# Substitutions in a nanobody against an ArsR/SmtB family transcription factor

## The sequences and the site

Target, an ArsR/SmtB family transcription factor from Neorhizobium galegae: MTREFTFNAEKALARLELMSHPARYQVLEMVSGRELDVKTLVAAVGLKQSALSQHLKKLRDAGLVETRRDRQTIFYSCRDEAVGKILKTLSSLRSLRRIRS

Starting binder, a 121-residue nanobody: QVQLVESGGGLVQAGGSLRLSCTASGYDLDFYNLAWYRQAPGKERELVAAISISGFPAYADSVKGRFTISRDNTKNTVSLQMDSLKPEDTAVYYCNAIRYTSDGPDAYSFWGQGTQVTVSS

Predicted complex (target, then binder):
Amino acid sequence: MTREFTFNAEKALARLELMSHPARYQVLEMVSGRELDVKTLVAAVGLKQSALSQHLKKLRDAGLVETRRDRQTIFYSCRDEAVGKILKTLSSLRSLRRIRS
Amino acid sequence: QVQLVESGGGLVQAGGSLRLSCTASGYDLDFYNLAWYRQAPGKERELVAAISISGFPAYADSVKGRFTISRDNTKNTVSLQMDSLKPEDTAVYYCNAIRYTSDGPDAYSFWGQGTQVTVSS
């Protein structure tokens, strides 16, 4: 049983919508290139744990983050290729803003 | 390619403070997620603090409230202010820079040579 990917505008738009929320954007930026456990993410984002858990579920269900369990600890990471490219592109735009300020 | 140079380590009494600094040459740190790791004798290297490209900090539970990570992209540096130091903080501290990658199993990960921090009681 082999799935083949083709471009799907609905999937692309869903990814962008998920990334646009400040808490989810912060999570994705923080866990690109390294993993962080849930306790660290809760503290870093500054939301109630239940609110952050809802955001993490949305990212997980959409496949934008992966989890790794080590005993009672859950680690999150992002290895999504499209997210990585979007984050890299957005970071390059910061150089242009530096000129304006 | 990227060269990371650490400074600020040393010997300090418990309860004291140190400020570690890491300066990069060869590339702008603007495009890097930055972190400090530490390794004590007989232990594995562990994350101490991380700071994302946009400046979102994260801390290991053992240092939260005592350590502060910051970055200054105009000086191409990442710093770790360490307050209320404990003997358990004794370790070699390493500066780390990682680029976003979508292509390979390994991110471009660059490490400094490390700086010793020793906290005496």

Numbering runs sequentially along each chain and follows no antibody scheme. Nothing was measured experimentally: all structures and binding effects are computational predictions.

The site included a target helix carrying Y25, E29 and M30, the following loop with S32, G33 and R34, and a second region running from R79 into the helix carrying K88 and S91. At the start, the binder's CDR2 lay against the first helix, while CDR1 and CDR3 each touched both the loop and the K88 helix. Each round was built on, and compared with, the best design so far, called the current lead.

## CDR3 and CDR1

In round 1, Y100K was predicted to be neutral for binding. The CDR3 tyrosine had rested against target S32, L87 and K88. Lysine instead lay along target R79 and D80 and hydrogen-bonded to the R79 backbone. The new polar contact apparently made up for the lost aromatic packing, and the starting design remained the current lead.

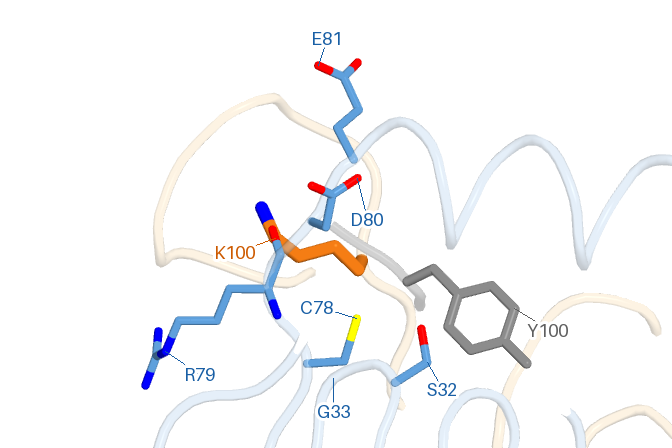
Y100K near target S32, R79 and D80, with the old binder overlaid on the new pose, the old side chain gray, the new one orange and target residues blue. Here and below, any dashes link polar atoms that lie close in one sampled model; the text counts only contacts that most of the models share.

Round 2 tried T101P, which was predicted to make the binder stick to the target more tightly. The threonine had made no lasting contact, whereas proline sat against target S32 and R79. That added contact, or a change in how CDR3 settled, may have supplied the gain. This variant became the current lead.

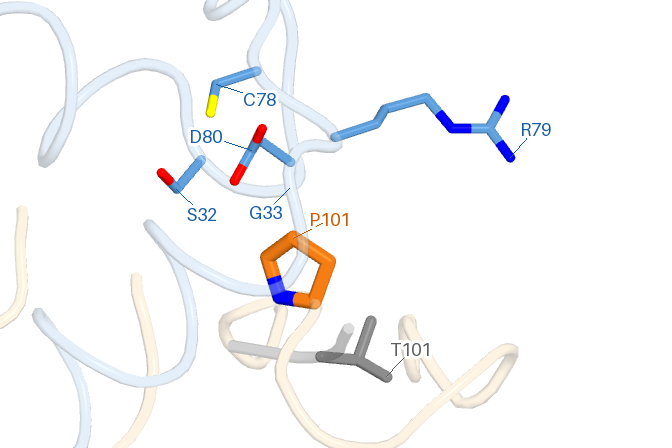
T101P with target S32, G33 and R79.

In round 3, the F31Y+N33L variant's modelled grip was looser than before. In CDR1, F31 had leaned on target S92 and S95, and tyrosine exchanged that for a hydrogen bond to S95. N33 had hydrogen-bonded to the backbone of target E29 and S32 and, through its own backbone, to R34. Leucine, which has no polar group, only grazed them. Binder F56 also lost contact with target Y25, and binder P101 with target R79. The missing hydrogen bonds were a plausible cause, but the substitutions were not separated, and both were dropped.

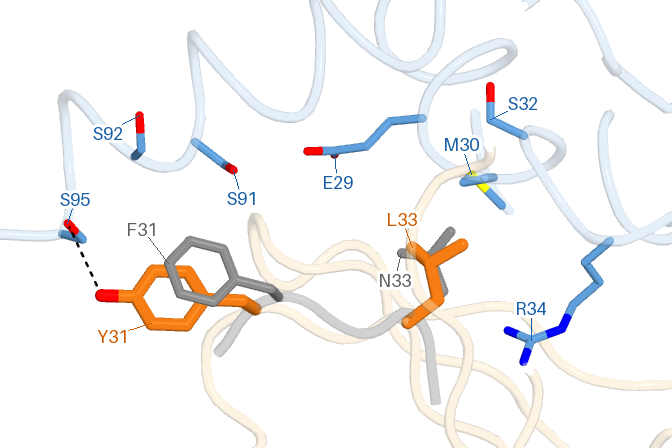
F31Y+N33L with target E29, S32, R34, S92 and S95.

L34I+N96P, in round 4, was predicted to be strongly unfavorable for binding. Binder L34 had only brushed target R34, while N96, at the base of CDR3, had hydrogen-bonded to it. The variant could not be placed reliably on the target and was discarded. Proline cannot make the asparagine's side-chain bond and can distort a strand, although L34I may have contributed too.

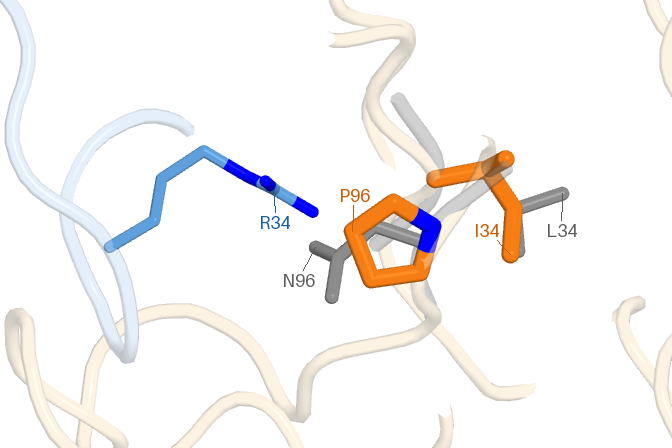
L34I+N96P overlaid on the earlier design's pose, beside target R34.

Round 5 introduced D30E+P101S, and the binder was expected to stick about as before. Binder D30 had formed a salt bridge with target R98, whereas the longer glutamate hydrogen-bonded to target S95. Serine at 101 gave up the proline's packing on target S32 and R79 and just skimmed D80, E81 and G84. Either those old contacts were dispensable or the substitutions offset each other. Neither was kept.

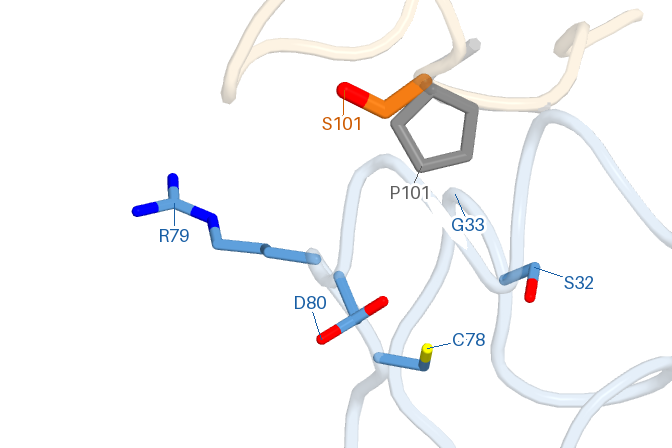
P101S with target S32, R79 and D80.

## CDR2 and the surroundings of target R34

In round 6, the Y59F variant's predicted grip was no tighter or looser than before. Both rings made only glancing contact with target T40, so the hydroxyl on this CDR2 tyrosine seemed to do little at the interface. The current lead stood.

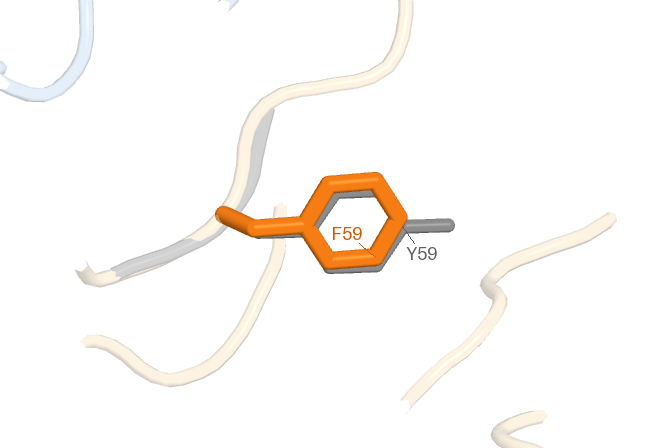
Y59F, with no target residue close enough to be drawn.

Round 7 tested A58V+P101R, which was computed to be strongly unfavorable for binding. Binder A58 had lightly touched target M30, L36, T40 and A44, and valine pressed against all of them. Meanwhile, binder F56 lost its contact with target M30, and arginine at 101 found no stable partner. The branched valine may have crowded the interface, though this pair alone could not assign the cause. Both were rejected.

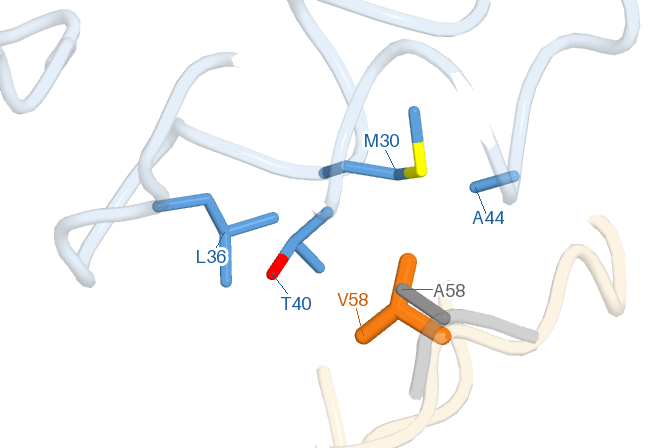
A58V with target M30, L36, T40 and A44.

N33D, in round 8, was predicted to make the binder stick much less tightly, and it was not kept. No dependable pose emerged to replace the one in which N33 bonded to the backbone of target E29 and S32. Aspartate is close to asparagine in shape, but its side chain cannot donate a hydrogen bond, and it would bring negative charge near E29. Leucine had also lacked a donor, which suggested that this position needed one.

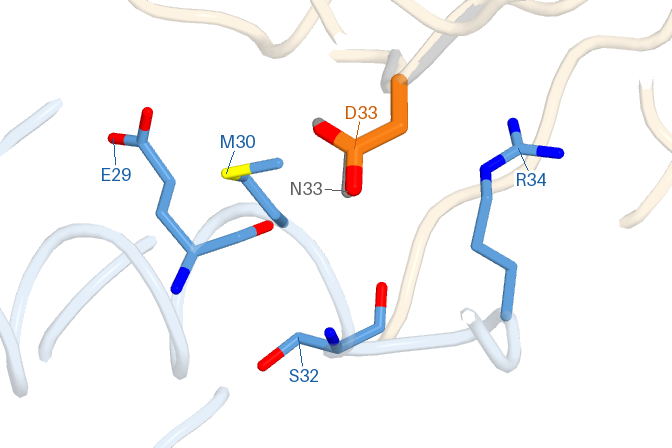
N33D overlaid on the earlier design's pose, near target E29, S32 and R34.

In round 9, the A35Y variant's modelled grip was far looser than before. Binder A35 had sat just within reach of target R34, and with tyrosine there the complex had no well-defined arrangement. The ring probably took up space needed by that arginine or by neighboring binder residues. Alanine stayed.

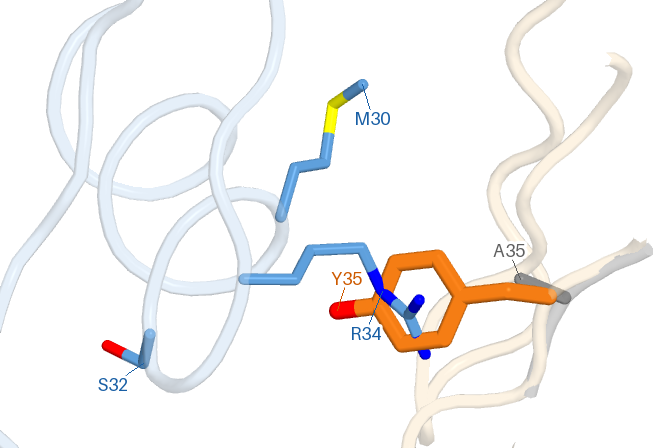
A35Y overlaid on the earlier design's pose, near target M30, S32 and R34.

Round 10 tried A58M, predicted to be strongly unfavorable for binding and set aside. Methionine might seem suited to the largely nonpolar patch of target M30, L36, T40 and A44 that alanine had faced, but it gave no trustworthy pose. Together with the valine result, this suggested little spare room: light contact did not imply a cavity waiting to be filled.

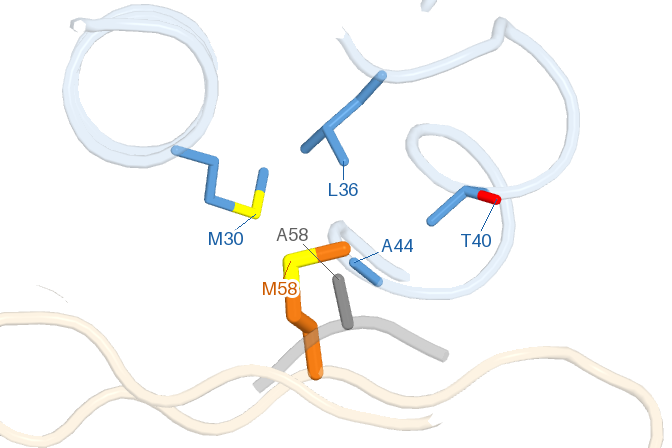
A58M with target M30, L36, T40 and A44.

## Position 52 and target E29

With S52T, in round 11, the binder was expected to stick about as before. Threonine kept the serine's hydrogen bond and packing with target E29 and also reached M30, while the backbone of binder I53 gained a bond to E29. Against that, binder N33 lost its bond to the target S32 backbone, and binder F56 slipped off target Y25 and E29. Gains and losses appeared to balance, and the current lead was unchanged.

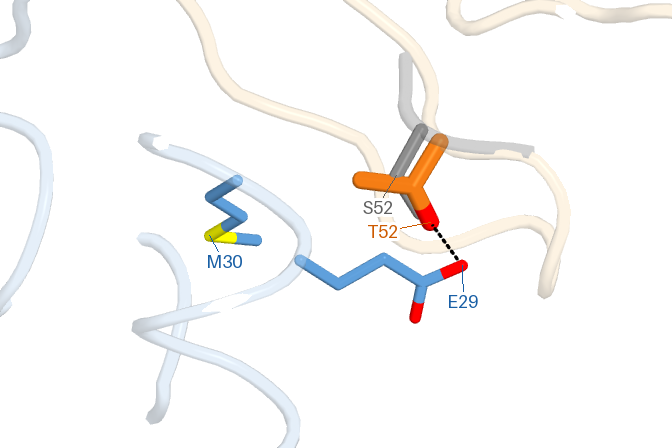
S52T with target E29 and M30.

In round 12, the S52Y variant's predicted grip was much looser than before, and it was discarded. Serine had held its hydroxyl against target E29, whereas the tyrosine variant found no convincing placement. Tyrosine also has a hydroxyl, but at the far end of a large ring that probably could not fit so close to the target helix.

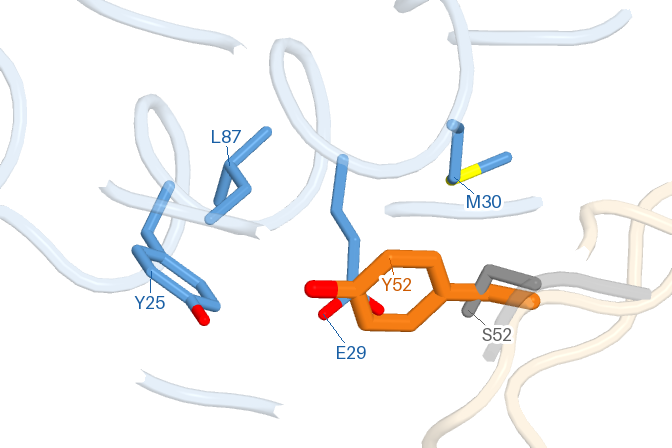
S52Y overlaid on the earlier design's pose, near target Y25, E29, M30 and L87.

S52E, in round 13, was computed to be strongly unfavorable for binding. It too left the pose unresolved and was dropped. Glutamate would replace a small hydrogen-bond donor with a longer, negative side chain facing the target's own negative E29, so repulsion and crowding were both likely.

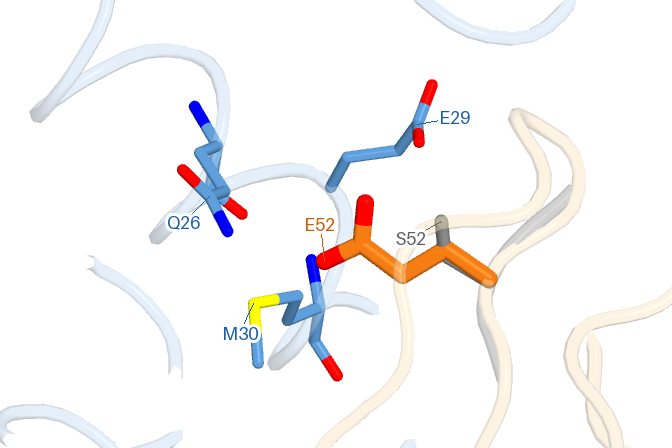
S52E overlaid on the earlier design's pose, near target Q26, E29 and M30.

## Along CDR3 and CDR2

Round 14 introduced S102H, which was predicted to leave the binder sticking about as before. Serine had lain against target G84 and K85, while histidine only brushed E81. That packing seemed to matter little, and the substitution was not adopted.

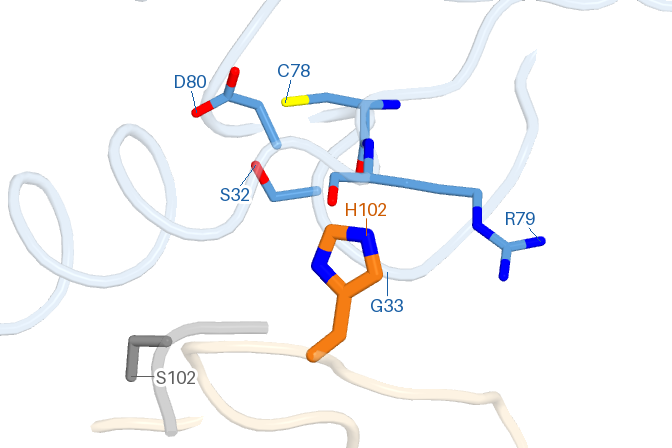
S102H near target S32, R79 and D80, with the old binder overlaid on the new pose.

In round 15, the N96Y variant's modelled grip was far looser than before. Asparagine had hydrogen-bonded to target R34, and tyrosine yielded no reliable complex. Unlike round 4, this isolated position 96, suggesting that a compact hydrogen-bond acceptor suited the arginine and a bulky ring did not. N96 was retained.

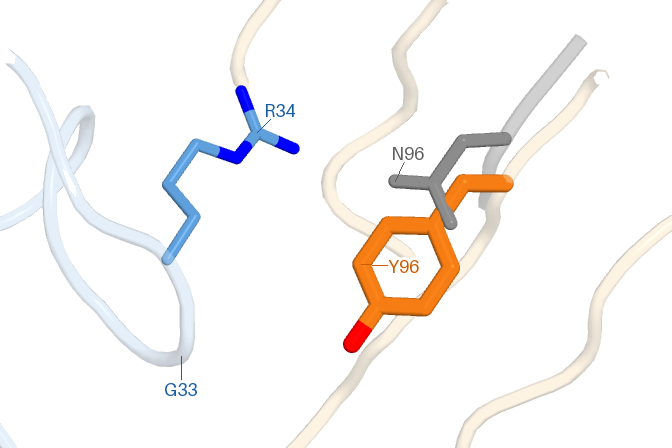
N96Y with target G33 and R34.

S52T+I98V, in round 16, was predicted to be favorable for binding and became the current lead. Threonine again bonded to target E29 and reached M30, and the binder I53 backbone again gained a bond to E29, although binder F56 lost its packing on target Y25, E29 and M30. Valine at 98 covered target G33 and R34, as isoleucine had. Since S52T alone had been neutral, the gain pointed to I98V, by itself or in combination. The shorter side chain may have fitted the loop more comfortably, but the contacts did not show why.

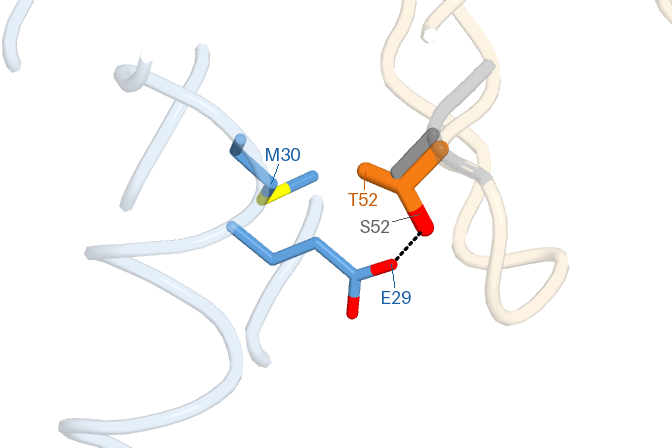
S52T with target E29 and M30.

Round 17 tried P101R, with which the binder was expected to stick about as before. Proline had rested on target S32 and R79. Arginine still lay along R79 and bonded to S32 through its backbone, perhaps offsetting the like charge it brought near R79. Proline was kept, though it was evidently not essential. This also made A58V the likelier cause of the loss in round 7, although the current lead had changed in between.

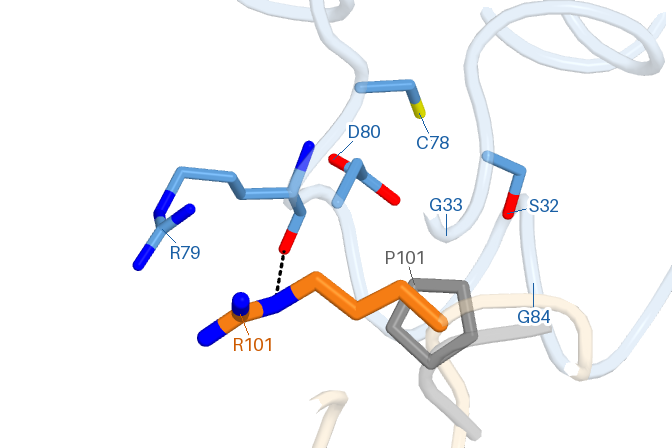
P101R with target S32, R79 and D80.

In round 18, the P57T variant's predicted grip was tighter than before, and it became the current lead. Proline had grazed target M30 and A44, and threonine grazed only A44, so direct contact did not explain the gain. Next door, binder F56 recovered its packing on target Y25 and E29, while binder I53 lost its backbone bond to target E29 and binder K64 left target A43. Removing the proline's constraint may have let CDR2 seat the F56 ring better.

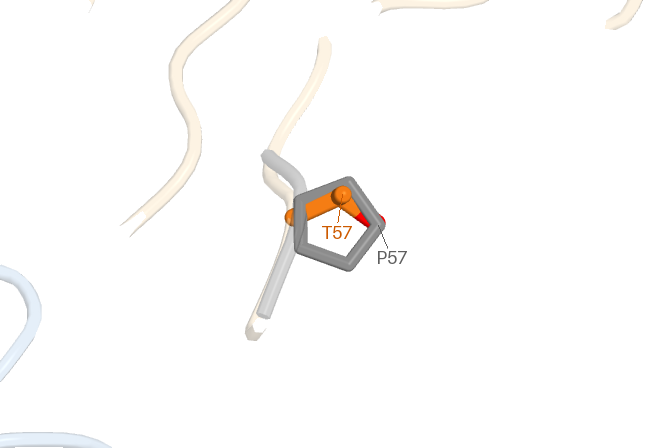
P57T, with no target residue close enough to be drawn.

## The whole interface

The best design carried S52T+P57T+I98V+T101P. It had a confidently modelled interface and was predicted to bind far better than the starting nanobody.

Its sequence: QVQLVESGGGLVQAGGSLRLSCTASGYDLDFYNLAWYRQAPGKERELVAAITISGFTAYADSVKGRFTISRDNTKNTVSLQMDSLKPEDTAVYYCNAVRYPSDGPDAYSFWGQGTQVTVSS

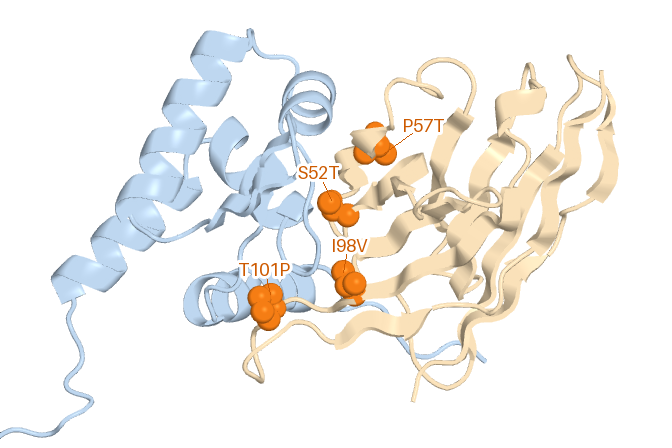
The whole final complex, with the target pale blue, the binder pale orange and the side chains that differ from the start shown as orange spheres.

The predictions favored a close, polar fit around target E29 and R34. E29 was best met by a small hydroxyl side chain at binder position 52, serine or threonine, supported by binder S54, with the binder's F56 ring lying on the same helix. Binder N33 supplied a neutral donor to the target backbone at E29 and S32. Target R34 took hydrogen bonds from binder Y37 and N96, with the compact, nonpolar V98 alongside. At the edges, binder D61, D103 and D106 formed salt bridges with target K39, K88 and R79, respectively, although those aspartates were never varied.

The predictions also favored threonine over proline at binder position 57 and proline over threonine at 101, while positions 59, 100, 101 and 102 each tolerated an alternative. They argued against negative charge at binder positions 33 and 52 near target E29, against bulky rings at 35, 52 and 96, and against enlarging the alanine at 58.